# Tuning an antibody against a DUF5678 domain-containing protein

The starting design is an antibody Fv whose heavy chain (HC) and light chain (LC) sit across helices, strands and loops of its target, a bacterial DUF5678 domain-containing protein.

Target: MMALKLVESRPATEEEKQKAQEVTADSNWLSQHSAEIWEKYKGKYIAVIEQTLFVGDTWEEATGKAKKRCPEREPLVRHIPYKRRIWVL

Starting design: VH: EVQLVESGGGLVQPGGSLRLSCAASGFTISNSWIHWVRQAPGKGLEWVASIHAKYDDTYYADSVKGRFTISADTSKNTAYLQMNSLRAEDTAVYYCARYGYTSSGGYYPYFGYWGQGTLVTVSS VL: DIQMTQSPSSLSASVGDRVTITCRASQSTFGAFAWYQQKPGKAPKLLIYSADRLQSGVPSRFSGSRSGTDFTLTISSLQPEDFATYYCQQDGGDEPIFTFGQGTKVEIK

The predicted pose of the binder on its target:
């Protein structure tokens, strides 16, 4: 017996739509301010909620600050490298 | 419906003490930050103190540090501001506030809910 | 430690005027920024959050913007009900330490 697993597709719920909009908005905001953030927070982890940064030396510290401050919101988390990658053509 | 109701304001002499209460309804304070913001008569807003009730994590403005203590009783769904060594400059309407958000995940990490305020007058 | 310098301290304008209120942060931060409206005898009401987003139920004549450390609240066409005092607010981001601007009283002629 050969069986293929069908992954069900459905319309997003209103809650899922809201969360996607929040993530997109924070990601866009982070992109708009990336130069300042990367310069200021080299080597750190940042967690973003509604244009607000929470900073830590570890993922757990940054996310913990964010969740304590905003307990029902999932933060957007990034590690800030010491050096940026630059393409040279 | 989220509501915050302050109580405990009144007239007190310099050097005296007073305890304010912020009774919450429509949400459980155990997972929330509760804030106190004051406004002297005819003046602007001044943040005073904040608490996360679950973690008992507290922050104070420099102007009140060492004199005021913020606390919470999750069994009563109430936050408190214990004010000691009161001074004339502590005279203000005291508001309690919470961040605004919805249960559907719309979160607003800004003071979206405010009480009506309670007046504290420090005068001889 | 972030200080917010809000200007003007007061203004008078006619119905229909465009009104601009400015806050300047003493340094660049990535803390939360908001505008509040307060009418006499009432608690403050959140107006703008995240510098440029309208709170639910706020008329579209209100808008906010940010340029570096300068934050602006604009009322595109002032209405009689907009008589109030407006406050900006920023926090430190990492810690819930909050700073309000001194306030701007808007009077309508």

Numbering is sequential along each chain, and residues without an HC or LC label are the target's. The HC loops gather around K68 and R69, while LC F30 rests among W29, I37 and L53. All structures and binding effects here are computed, not measured. Each mutant derives from the parent, the best design so far.

## HC T to G at position 102, P to L at position 109

In CDR-H3, HC T102 has no lasting contact and HC P109 lies against E50. The pair appears to improve predicted binding and becomes the parent. HC L109 reaches T52, F54, R69 and C70, probably filling a partly hydrophobic pocket.

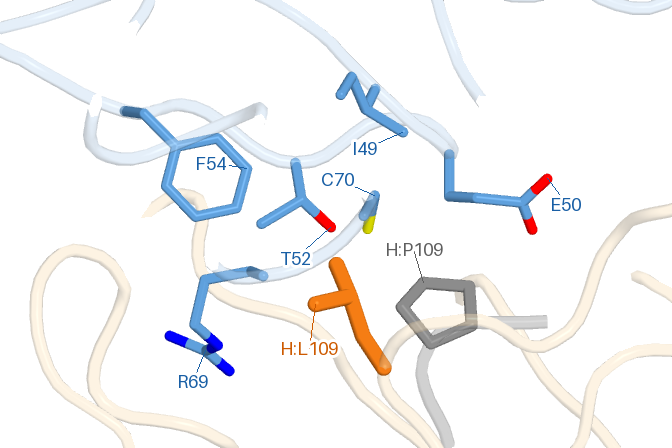
HC P109 (gray) to L (orange), near target F54 and R69 (blue). Here and below, any dashes link polar atoms that lie close in one sampled model; the discussion ignores those that don't recur across predictions.

## HC L to W at position 109; LC D to I at position 94

HC L109 occupies that pocket; LC D94 (CDR-L3) salt-bridges K65 and hydrogen-bonds to V55's backbone. The prediction: probable severe impairment. No reliable pose emerges; crowding or the lost charge could be responsible.

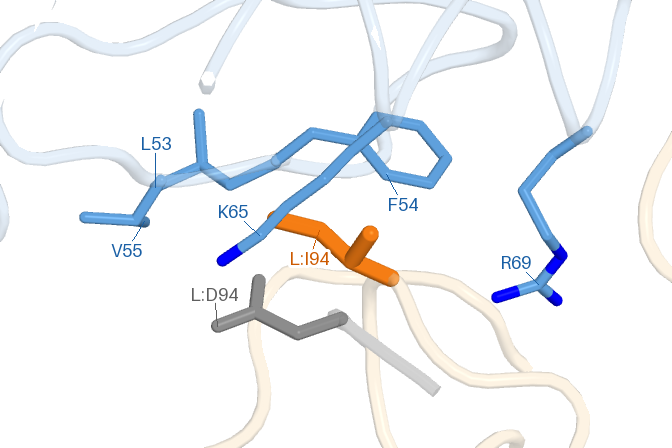
LC D94 to I near K65, overlaid on the parent's pose.

## HC D to S at position 57, G to R at position 106, Y to P at position 107

HC D57 (CDR-H2) pairs with K68, HC G106 grazes E22 and E50, and HC Y107's backbone bonds to E50. Predicted affinity hardly moves, so the parent stays. HC R106 gains a salt bridge to E22, perhaps offset by nearby K19 and R73 and the lost bonds.

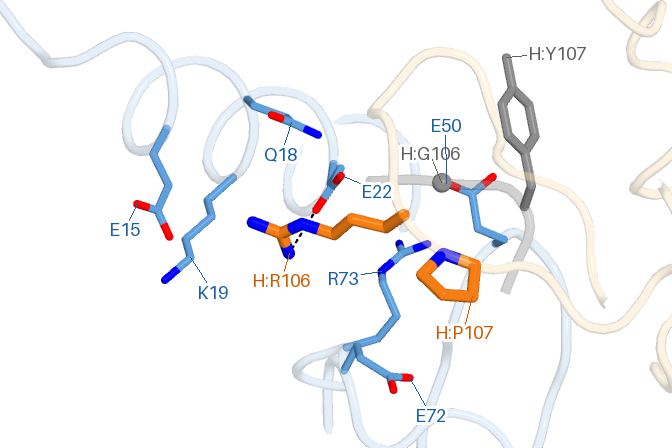
HC G106 to R and HC Y107 to P, near E22 and E50.

## HC Y to F at position 99, L to H at position 109; LC F to N at position 30

HC Y99 (CDR-H3) hydrogen-bonds to R69, while HC L109 and LC F30 (CDR-L1) cover hydrophobic patches. Computationally, this mutant binds far less favorably than the parent. It finds no dependable pose, plausibly because polar side chains suit those patches poorly.

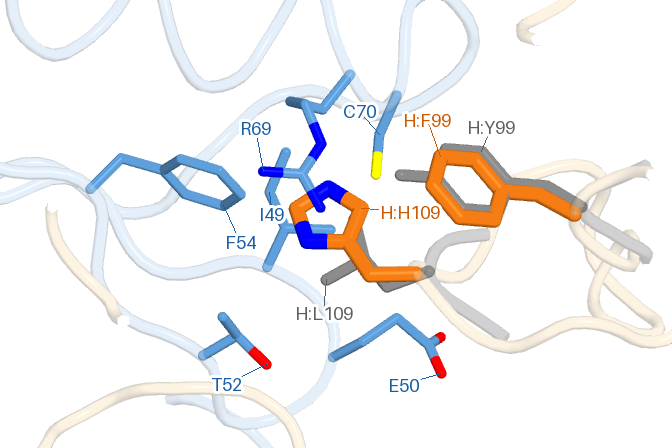
HC L109 to H and HC Y99 to F near R69, overlaid on the parent's pose.

## HC S to H at position 104; LC F to W at position 30, A to L at position 32

HC S104 touches Q18, LC F30 covers the W29 patch, and LC A32 skims T52. The complex is predicted to form much less readily. Its geometry is uncertain, but three larger side chains may not fit.

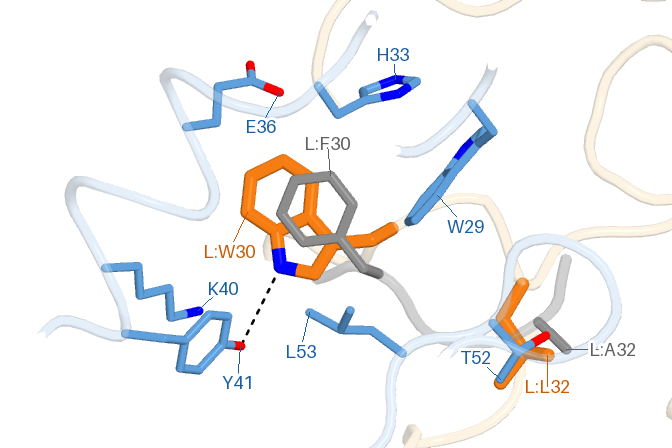
LC F30 to W and LC A32 to L, near W29 and T52.

## HC W to E at position 33; LC T to D at position 29, D to W at position 94

HC W33 (CDR-H1) leans on K68 and R69, LC T29 brushes K40, and LC D94 pairs with K65. These changes appear to impair predicted binding severely. No trustworthy pose results; losing aromatic packing and a salt bridge may explain why.

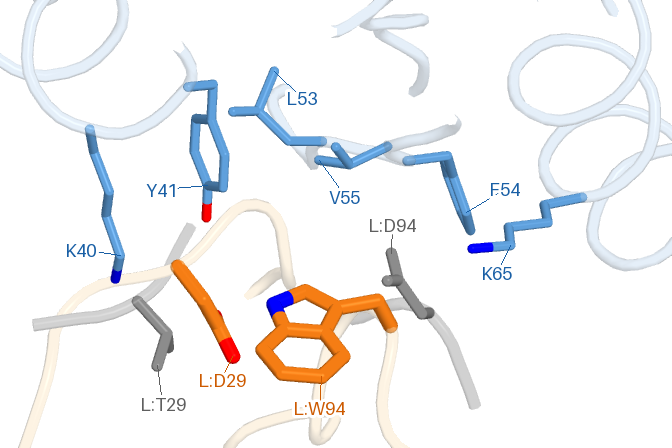
LC D94 to W and LC T29 to D near K65 and K40, overlaid on the parent's pose.

## HC A to P at position 53, Y to Q at position 55, L to F at position 109

HC A53 and HC Y55 (CDR-H2) lack steady contacts here; HC L109 sits in its pocket. The prediction: probable improvement, and all three changes carry forward. HC F109 additionally reaches I49, and HC Q55 bonds to K68's backbone as HC W33 lets go. Fuller packing may help, though nothing is isolated.

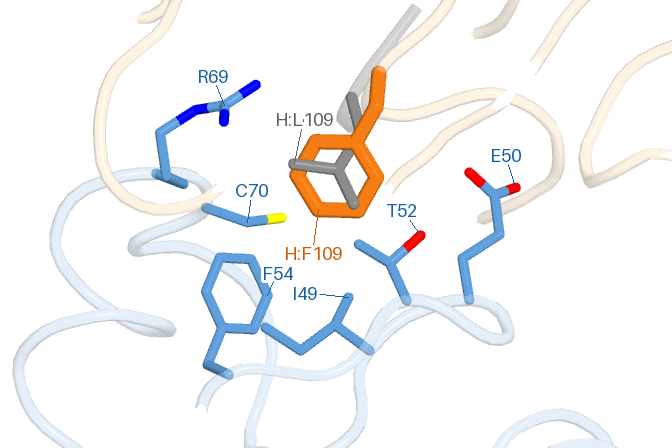
HC L109 to F, near I49 and F54.

## HC Y to P at position 59, Y to N at position 108; LC S to A at position 50

HC Y59 bonds to K68, HC Y108 spans E50, C70, E72 and R73, and LC S50 (CDR-L2) grazes E50 and Q51. Predicted affinity falls. HC N108 keeps only a backbone bond to E50 and HC P59 releases K68, both likely costs.

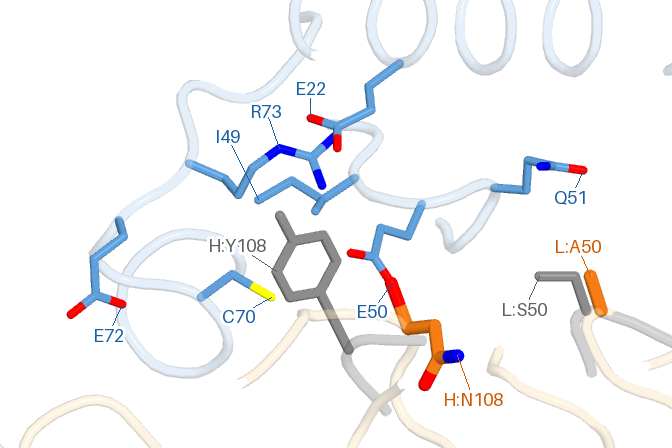
HC Y108 to N and LC S50 to A, near E50 and R73.

## HC Y to F at position 107; LC G to A at position 93, F to R at position 98

HC Y107 and LC G93 make backbone bonds to E50 and R69 respectively; LC F98 skims R69. Computationally, binding is comparable, and the parent stays. HC F107 keeps its bond. LC A93 meets F54, possibly balancing repulsion between LC R98 and R69.

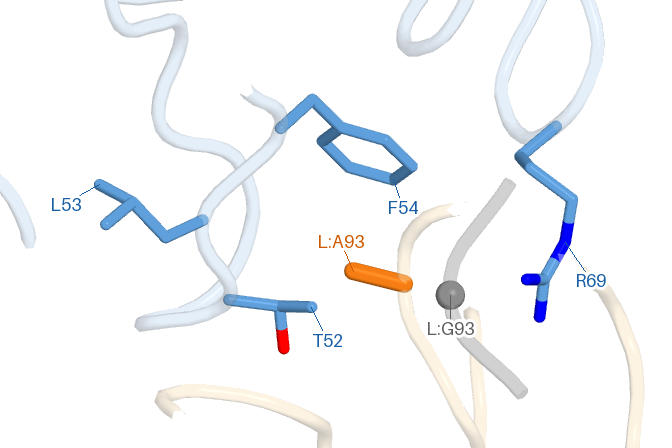
LC G93 to A, near F54 and R69.

## HC G to R at position 105, Y to D at position 110; LC D to H at position 94

HC G105 brushes E22, HC Y110 brushes E50 and T52, and LC D94 pairs with K65. The modelled complex forms far less readily. HC R105 bridges to E22 but approaches R73's like charge. Losing the K65 salt bridge and two backbone bonds to E50 probably outweighs that gain.

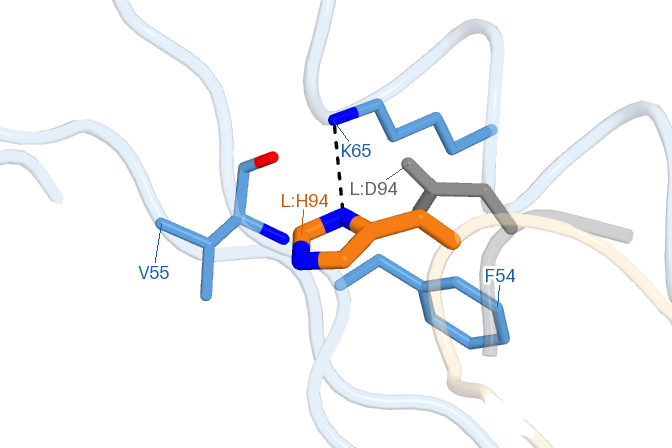
LC D94 to H, near K65.

## HC Q to Y at position 55, G to S at position 106, Y to G at position 108, F to L at position 109

HC Q55 bonds to K68, HC G106 grazes E50, and both aromatic rings lie against C70 and its surroundings. The changes appear to impair predicted binding. HC G108 gives up its packing, HC L109 misses I49 and HC Y55 loses the bond, suggesting a looser fit.

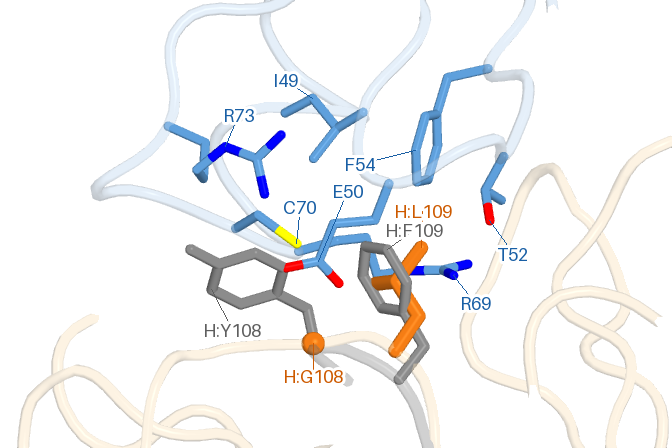
HC F109 to L and HC Y108 to G, near I49 and C70.

## HC Y to W at position 99; LC F to M at position 30, Y to W at position 49

HC Y99 bonds to R69, LC F30 covers its patch, and framework LC Y49 skims E50. The prediction: probable impairment. The tryptophans meet R69 and Q51, apparently too little compensation as the hydrogen bond goes, LC M30 misses I37 and HC F109 leaves I49.

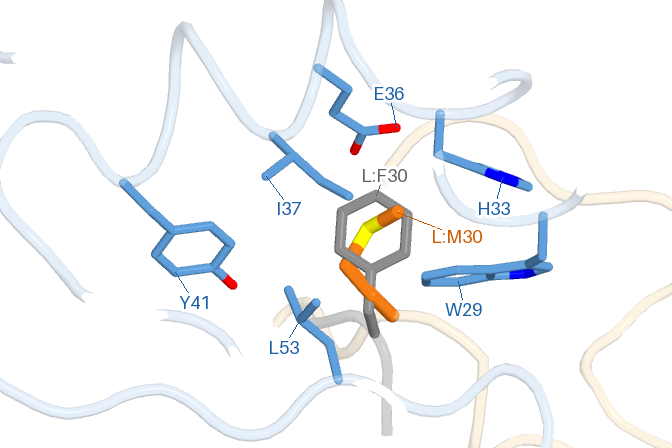
LC F30 to M, near W29 and I37.

## HC Y to R at position 99, G to R at position 106; LC F to L at position 30, Q to V at position 55

HC Y99 bonds to R69, HC G106 grazes E50, LC F30 covers its patch, and LC Q55 lacks steady contacts. Predicted affinity rises, giving a new parent. HC R99 pairs with E72 and HC R106 with E22, while LC L30 retains W29, I37 and L53. Matching the target's acidic residues plausibly helps.

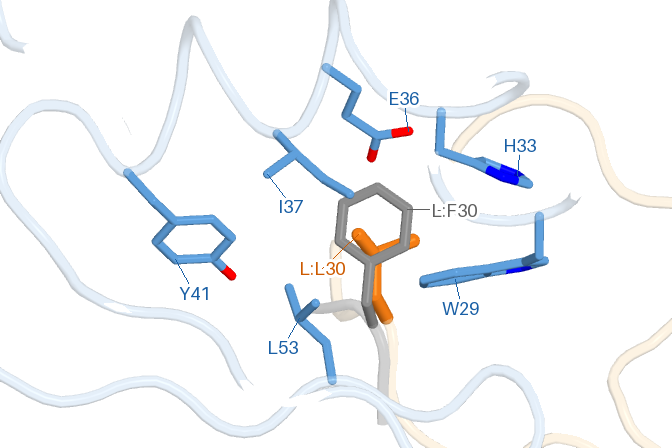
LC F30 to L, near I37 and L53.

## HC F to L at position 109; LC A to G at position 32

HC F109 fills its pocket and LC A32 skims T52. Computationally, this mutant binds far less favorably. LC G32 still skims T52, but HC L109 loses I49, F54 and C70, making it the likelier cause.

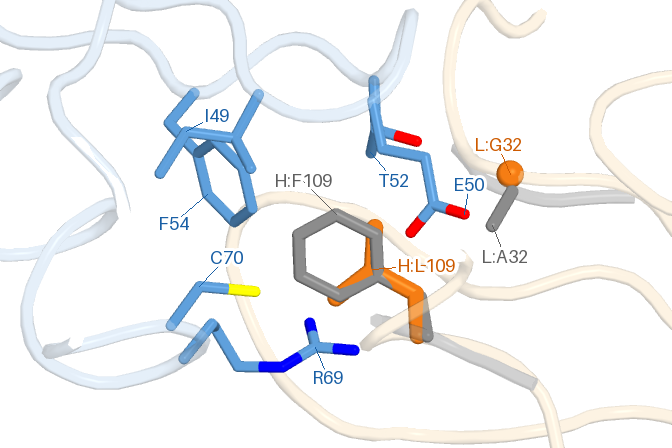
HC F109 to L and LC A32 to G, near T52 and F54.

## HC Y to I at position 59, Y to W at position 110

HC Y59 now only brushes K68, and HC Y110 grazes E50 and T52. The complex is predicted to form much less readily. These faint contacts explain little, though indirect loss of the E72 salt bridge may contribute.

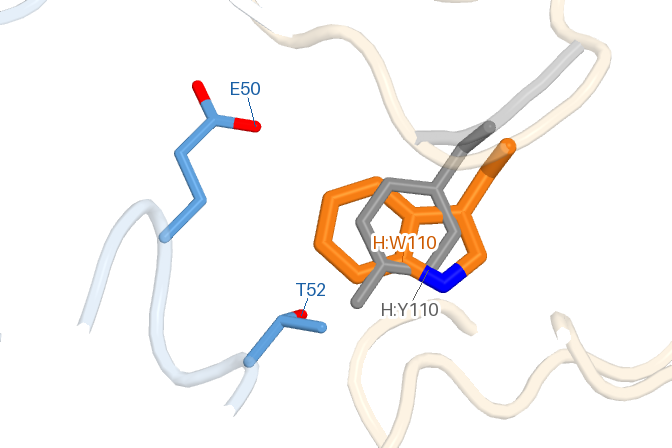
HC Y110 to W, near E50 and T52.

## HC Y to P at position 107, F to L at position 109; LC F to Y at position 98

HC Y107 bonds to E50, HC F109 fills its pocket, and LC F98 skims R69. The changes appear to impair predicted binding. HC P107 meets E72 and LC Y98 bonds to R69, but HC L109 contacts only E50, probably leaving the pocket underfilled.

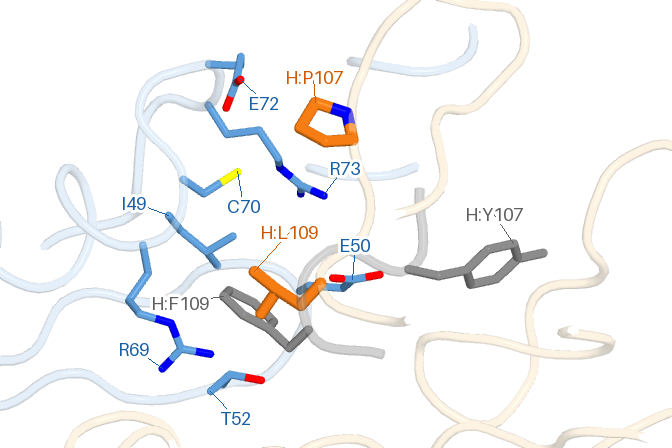
HC F109 to L and HC Y107 to P, near E50 and E72.

## HC W to Y at position 33; LC S to Q at position 28

HC W33 lies against R69 and bonds to its backbone; LC S28's backbone bonds to K40. The prediction: probable impairment. LC Q28 adds a bond to E36, but HC Y33 loses its own, which may matter more.

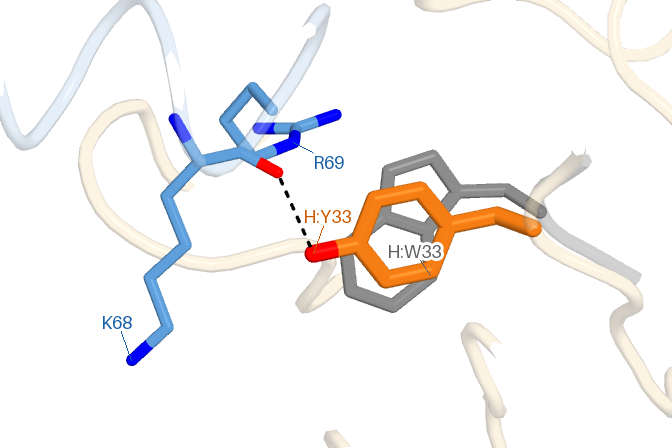
HC W33 to Y, near K68 and R69.

## LC A to G at position 32, D to I at position 91, G to Q at position 93

LC A32 skims T52, LC D91 salt-bridges R69, and LC G93's backbone bonds to R69. Predicted affinity rises, and the changes are kept. LC Q93 preserves that bond, hydrogen-bonds to Y41 and touches L53, while LC G92 gains a backbone bond to R69. Together these seemingly outweigh the lost salt bridge.

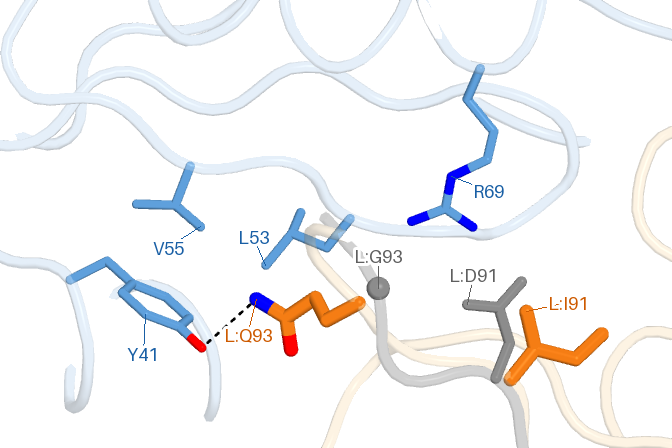
LC G93 to Q and LC D91 to I, near Y41 and R69.

## What this target wants

That last mutant is the best overall, with a confidently modelled interface and far better predicted binding than the start.

Final design: VH: EVQLVESGGGLVQPGGSLRLSCAASGFTISNSWIHWVRQAPGKGLEWVASIHPKQDDTYYADSVKGRFTISADTSKNTAYLQMNSLRAEDTAVYYCARRGYGSSGRYYFYFGYWGQGTLVTVSS VL: DIQMTQSPSSLSASVGDRVTITCRASQSTLGGFAWYQQKPGKAPKLLIYSADRLVSGVPSRFSGSRSGTDFTLTISSLQPEDFATYYCQQIGQDEPIFTFGQGTKVEIK

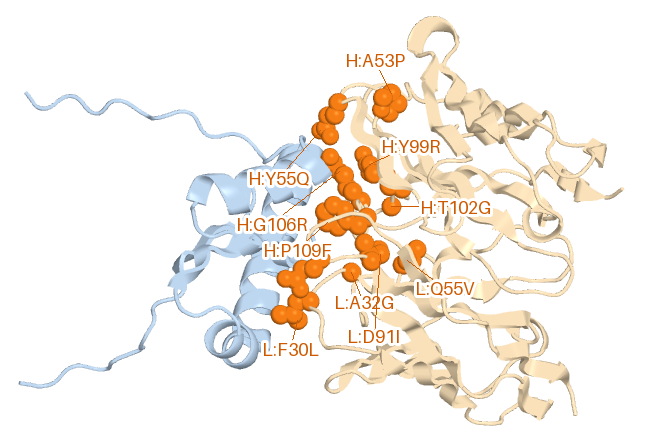
The final complex, target pale blue and binder pale orange, with changed side chains as orange spheres.

The predictions favor phenylalanine at HC 109 against I49, F54 and C70, tyrosine beside it at HC 108, and leucine or phenylalanine at LC 30, reaching I37. Around this core they favor complementary charges: aspartate at LC 94 for K65, and arginines at HC 99 and HC 106 for E72 and the E15/E22 helix. Tryptophan at HC 33 and glutamines at HC 55 and LC 93 supply hydrogen bonds.

They disfavor shrinking HC 108 or HC 109, placing tryptophan or polar residues at HC 109 or LC 30, and replacing LC D94 or HC Y110. Because every mutant combines changes, these single-position preferences remain inferences.